Scientist: The target is the symmetrical bis(5'-nucleosyl)-tetraphosphatase from Acholeplasma.

Target sequence: MIDKITEDVRLKYKDNPKRYEHILGVVKTAVSLSLRYGVDSNQAYIAAIFHDYTKYDDISTQTSVLDINEIKTYKDVPVMYHALSAAAILKNTYNVQDEMILNAIKYHVYGRVGMTILDKIILIADKIEPTRDYPLVHVLRKLSLESLDETIKVYLNDLVTNPELGYVTNKKDILEIIKSIGE

Starting minibinder: MARVFRAMKEALERLRKKYGGVSEEDLRRIIDELRYYADRGELFKAFAAYRNFVKKNFKDDGSDKDII

Folding the sequences together gives this model.
């Protein structure tokens, strides 16, 4: 099962080596953090390797596997669709029923209220993996070795104050997530 | 606050060593500004100052949109 998932992701991105390198970076980072924070590294591997499976599919393809309520919920935040569709495919096509893995993929873009440690690891790994090169990444990499919660709070606070990121339209939800961290 | 400030300071020191182009005085000035904001709990101002300094002095490749 893991071998088939791994090979299919490799084949999916055979013509997009930069995105594949990102995915492998996320895998490396997520497994490393899972060992550091005491989370099952097989769960971290599966969530990381598959998290971007549908990233470059068109929106119609991404939403074709989602129910109408999910589509409506995120119509103003379409960057969520690749996370939702990857989780749906992992469940329905690859028969992965582990809700820890599925939710870590589903909510890897900016988190959720009540994140598990695995949720936090996949979110962070996606933002700090070795190919990332934006100003805050150097701070986040350092913080990730000390506190998952503080790393996420720094990332999300920058997200809601940074006008260059296109999904600030759900700012209220992100502020609620920030408030919930550590409760 | 102390943890976040320390991470910012270390990041700036590492970036200057890697890329150059920033005087010791300019580095000291931004670190002092970040300390000022951190001491007052003004993290949003610290993040903005940090981000603007890094973008101005150490070229960012524009991969921010791919983060998501």

Colleague: The structures and the changes in binding all come from computation, with nothing measured at the bench.

Scientist: The first step is V54→L, in the binder's third helix, where valine rests against target P135. What happens?

Colleague: It is expected to hurt badly. No reliable bound arrangement emerges, so there are no new contacts to interpret. Perhaps leucine's shape fits poorly against the rigid proline.

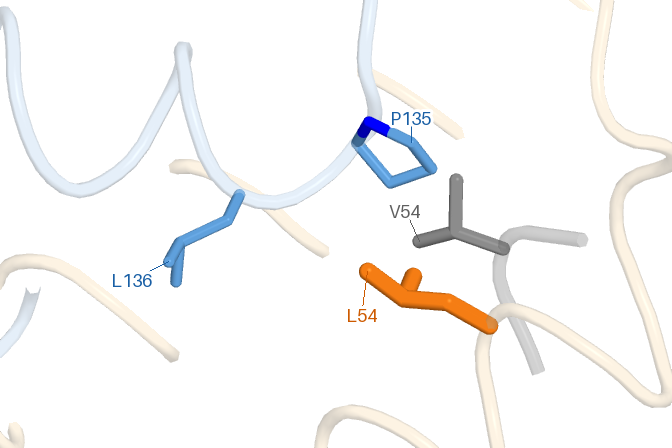
Binder V54→L beside target P135 and L136, with the old side chain gray, the new one orange and target residues blue. Here and below, any dashes link polar atoms that lie close in one sampled model; the text follows the consensus of the predictions, so the two can differ.

Scientist: What about R3→W with F47→W? In the first helix, R3 touches target L143 and forms salt bridges with E146 and E150. In the third, F47 meets target V154 and N157.

Colleague: The calculation strongly disfavors the pair and cannot place the binder with confidence. Lost charge pairing or tryptophan's bulk could be responsible.

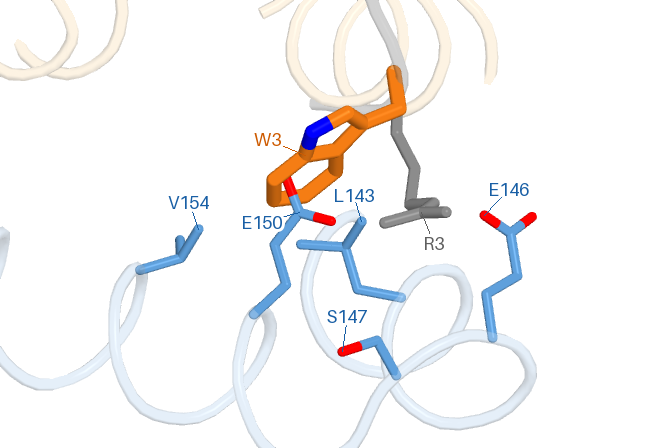
Binder R3→W, overlaid on the earlier design's pose, near target L143, E146 and E150.

Scientist: And R3→T with I67→Y? R3 has those same bridges. I67, in the binder's tail, lies against target K127, Y134 and Y155, and its backbone hydrogen-bonds to K127 and R132.

Colleague: This variant is predicted to bind more weakly, and its placement is uncertain. Threonine cannot form salt bridges and tyrosine may crowd the tail, but their effects can't be separated.

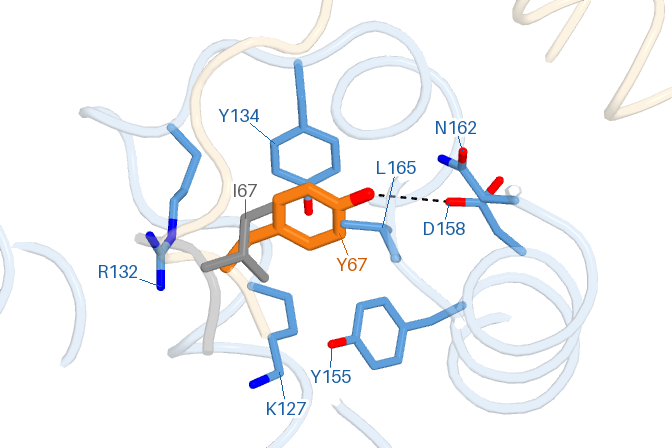
Binder I67→Y among target K127, R132, Y134 and Y155.

Scientist: R14→E reverses a charge in the first helix, where arginine only grazes target H138. How does it fare?

Colleague: The modelled interface improves greatly, and this becomes the baseline. E14 forms a salt bridge with target K142, while binder E10 loses its own. Since the bridge just changes hands, removing a positive charge near that lysine may also matter.

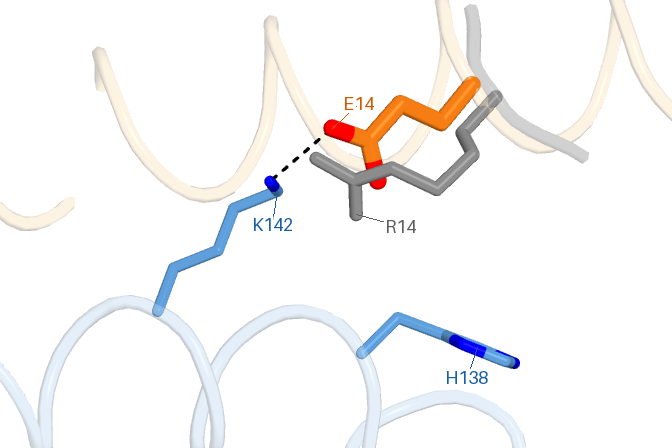
Binder R14→E with target H138 and K142.

Scientist: Next is F47→L. In this baseline, the phenylalanine leans on target V154.

Colleague: That is predicted to be helpful, and it carries forward. L47 sits against target N157 and D158, though binder V4 loses touch with target L143. A smaller nonpolar side chain may settle more easily against this target helix.

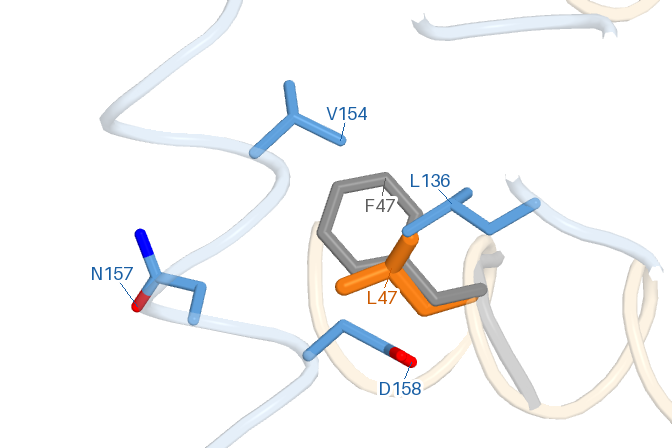
Binder F47→L near target V154, N157 and D158.

Scientist: With that leucine touching target N157 and D158, what does L47→K do?

Colleague: The modelled interface deteriorates sharply, so leucine stays. K47 does form a salt bridge with target D158, but binder L43 and F44 both come away from target N157. The bridge probably fails to repay the lost packing and the cost of drawing a charge out of water.

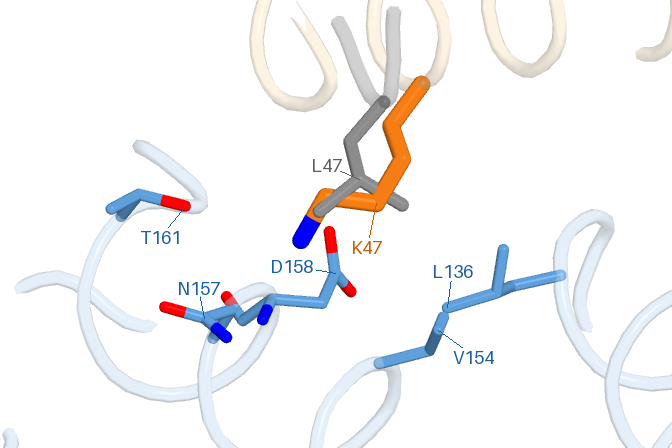
Binder L47→K facing target N157, D158 and T161.

Scientist: Take E14→L with L47→E. E14 pairs with target K142, and L47 contacts target N157 and D158.

Colleague: Together they are expected to hurt. L14 loses the bridge and only brushes target H138. E47 touches target V154 and hydrogen-bonds to the backbone of D158, but brings two negative charges close. Either edit could explain the decline.

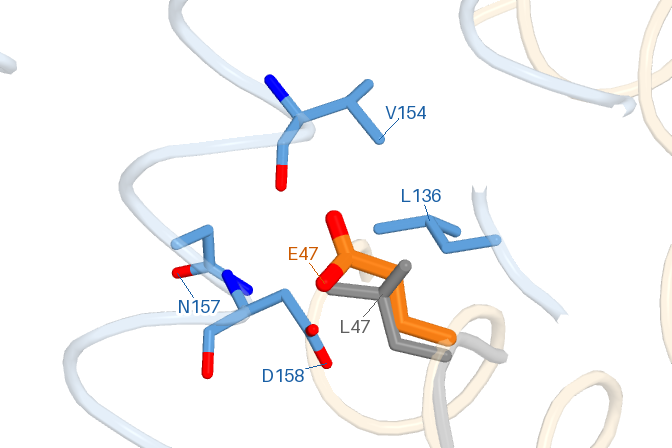
Binder L47→E alongside target V154, N157 and D158.

Scientist: What of S63→R, in the loop after the third helix? Serine hardly reaches target D133.

Colleague: It is predicted to be harmless, but brings no gain and isn't kept. Arginine hardly reaches D133 either, and no salt bridge forms, which may be why the opposite charge adds nothing.

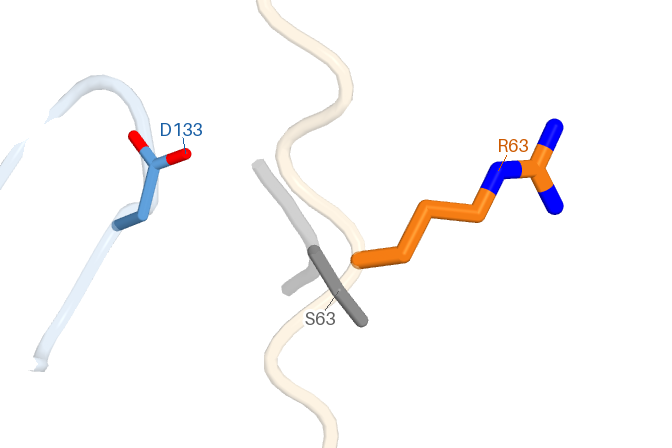
Binder S63→R near target D133.

Scientist: In the same loop come D60→Q and D61→V. D60 skims target D133, while D61 shares a backbone hydrogen bond with target Y134.

Colleague: This design is predicted to bind more tightly, and both edits join the baseline. Q60 still only skims D133, but V61 nestles against target Y134 and P135, and binder D64 gains a hydrogen bond to target N162. Nonpolar packing may contribute, as may less negative charge near D133. Neither edit is tested alone.

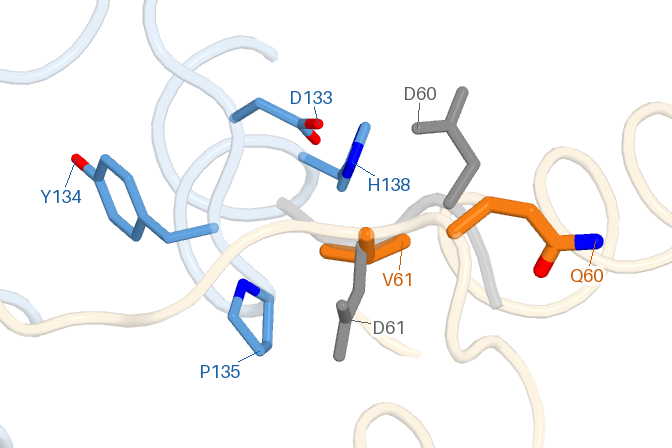
Binder D60→Q and D61→V with target D133, Y134 and P135.

Scientist: Now A11→E with V61→P? A11, in the first helix, touches target H138, and V61 has its contacts with target Y134 and P135.

Colleague: The pair is predicted to be very harmful. E11 still touches H138, but P61 gives up valine's packing and merely grazes target D133. Binder E10, L15 and Y50 also lose contacts. Glutamate might crowd the helix face, or proline might redirect the loop.

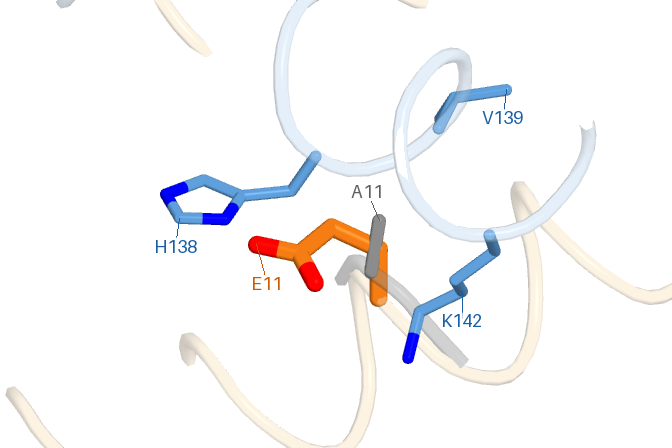
Binder A11→E beside target H138, V139 and K142.

Scientist: One helical turn away, A7 lies against target V139 and L143. How about A7→V?

Colleague: Predicted binding is about the same, and alanine stays. Valine keeps both contacts and adds target K142. There seems to be room for it, but little reward for filling that room.

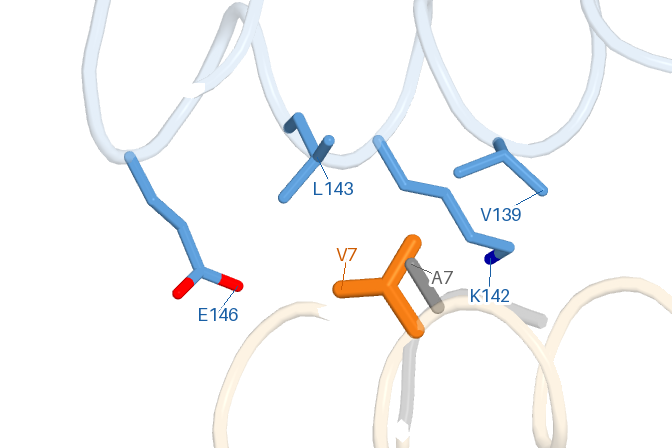
Binder A7→V among target V139, K142 and L143.

Scientist: And K55→H in the binder's third helix, where lysine rests on target P135?

Colleague: The calculation has no real preference, so the baseline stands. Histidine rests on P135 too, suggesting that this contact doesn't need lysine's charge.

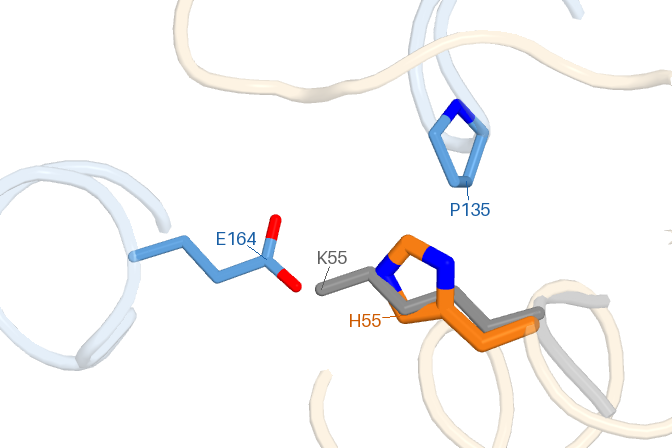
Binder K55→H with target P135 and E164.

Scientist: Consider R3→H with V54→W. R3 touches target L143 and bridges to E146 and E150, while V54 meets target P135.

Colleague: The combination is disfavored by the calculation. H3 hydrogen-bonds to target E150, but both bridges go. W54 reaches target P135 and H138, while binder K55 leaves P135 and binder G62 and D64 lose hydrogen bonds. These losses may outweigh a new salt bridge from binder D66 to target R19, though neither edit can be singled out.

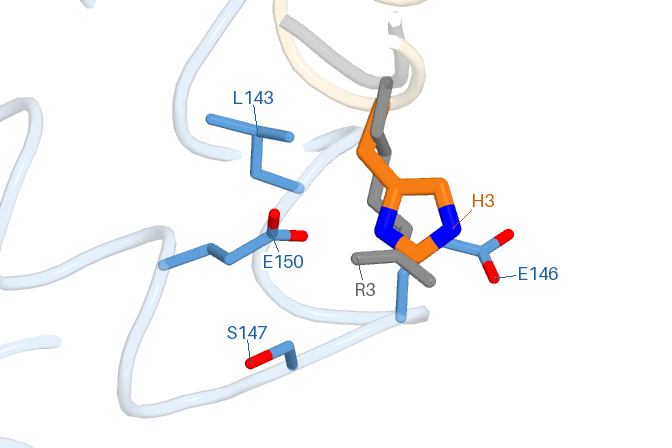
Binder R3→H near target L143, E146 and E150.

Scientist: What if L47→K comes with I68→V? L47 touches target N157 and D158. The binder's terminal I68 lies against target V79 and Y167, with its backbone hydrogen-bonded to target K55.

Colleague: Weaker binding is predicted. K47 again bridges to target D158 as binder F44 leaves target N157, and V68 holds no lasting contact. Lysine was already disfavored alone, so valine's share is unclear.

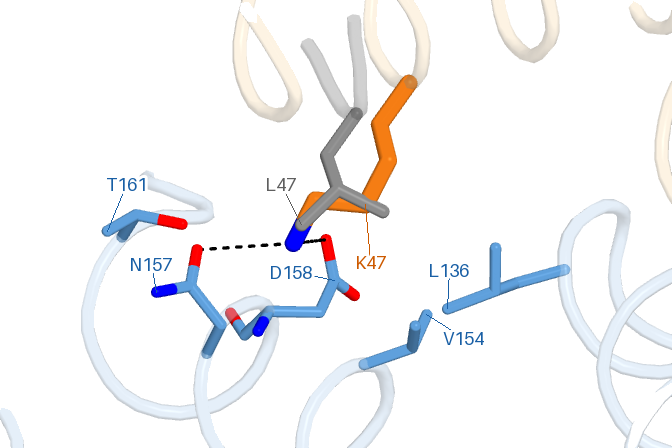
Binder L47→K with target V154, N157 and D158.

Scientist: In the first helix, V4 contacts target E150 and V154. What comes of V4→L?

Colleague: It is expected neither to help nor to hurt, and valine remains. Leucine keeps V154 and lets go of E150, so the latter contact probably matters little.

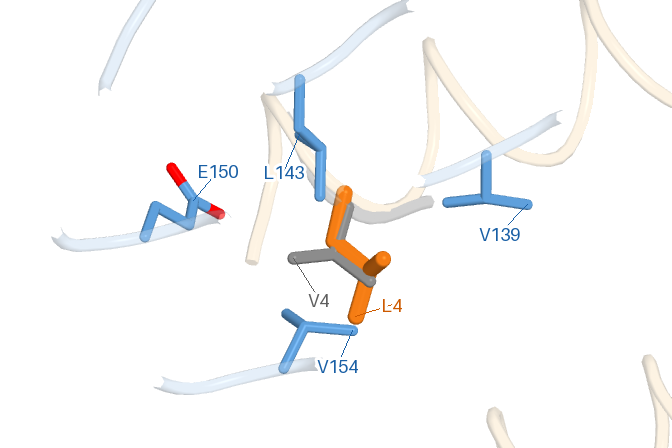
Binder V4→L beside target L143, E150 and V154.

Scientist: How about Y50→F with I68→L? Y50, in the third helix, touches target P135 and V139 and hydrogen-bonds to the proline's backbone. I68 holds target V79, Y167 and K55.

Colleague: The pair is predicted to be harmless, with no gain to carry forward. F50 keeps the packing without the hydrogen bond. L68 retains target K55 and Y167 and trades V79 for L159. The ring at binder position 50 may therefore matter more than its hydroxyl.

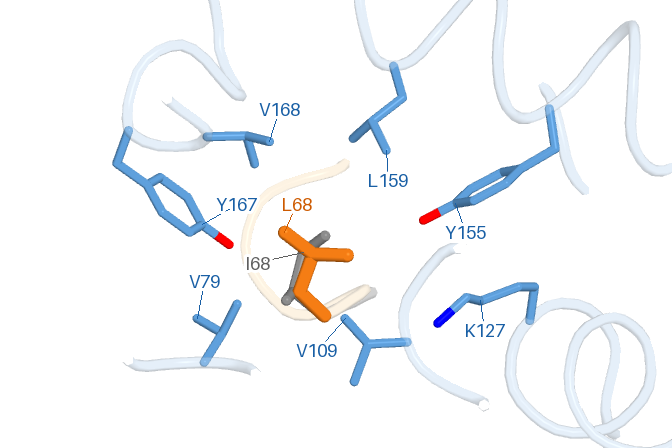
Binder I68→L among target V79, L159 and Y167.

Scientist: And R3→Y with A11→E? R3 has its bridges to target E146 and E150, and A11 sits against target H138.

Colleague: The modelled interface deteriorates greatly. Y3 touches E146 but makes no bridge. E11 keeps H138 and gains a salt bridge to target K142, yet binder E10 and L15 lose their packing, as in the other A11→E variant. That hints at crowding, although losing arginine could also account for the result.

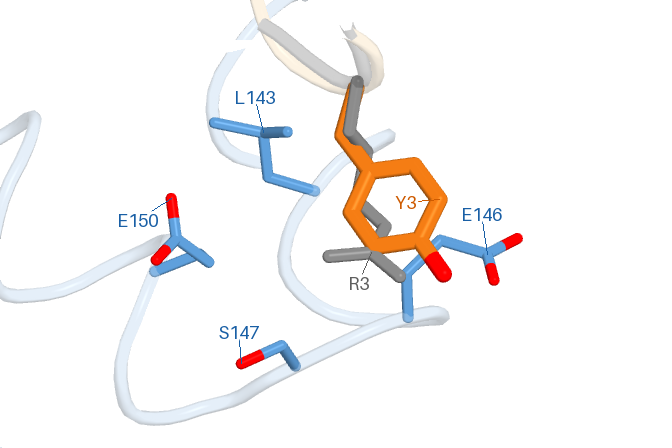
Binder R3→Y facing target L143, E146 and E150.

Scientist: Which design comes out best overall?

Colleague: The one carrying R14→E, F47→L, D60→Q and D61→V, which is predicted to bind much more tightly than the start.

Its sequence: MARVFRAMKEALEELRKKYGGVSEEDLRRIIDELRYYADRGELFKALAAYRNFVKKNFKQVGSDKDII

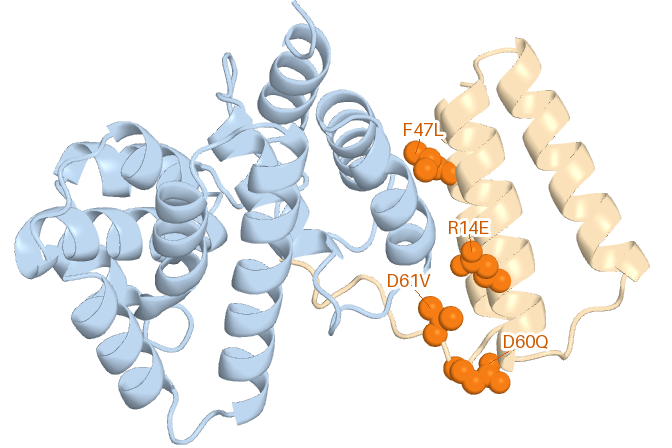
The whole final complex, with the target pale blue, the binder pale orange and side chains that differ from the start as orange spheres.

Scientist: So what does this target want from a binder?

Colleague: Along the binder's first helix, the predictions favor matched charges: glutamate at 14 for target K142, and arginine at 3 for target E146 and E150. Every variant replacing R3 is disfavored, though each has a second edit. Between those charges, small nonpolar residues suit the surface, with alanine or valine at 7 and probably alanine at 11.

On the third helix, they favor leucine at 47 against target N157 and D158, an aromatic ring at 50, and valine at 54 beside target P135. In the binder's tail, they favor the glutamine and valine pair at 60 and 61 over two aspartates, with isoleucine retained at 67 and isoleucine or leucine at 68.

The calculations argue against lysine at binder position 47 and leucine at 54. Paired edits also cast doubt on glutamate at 11 or 47, tryptophan at 54 and proline at 61. Above all, they caution against adding a salt bridge at the expense of the packing around it.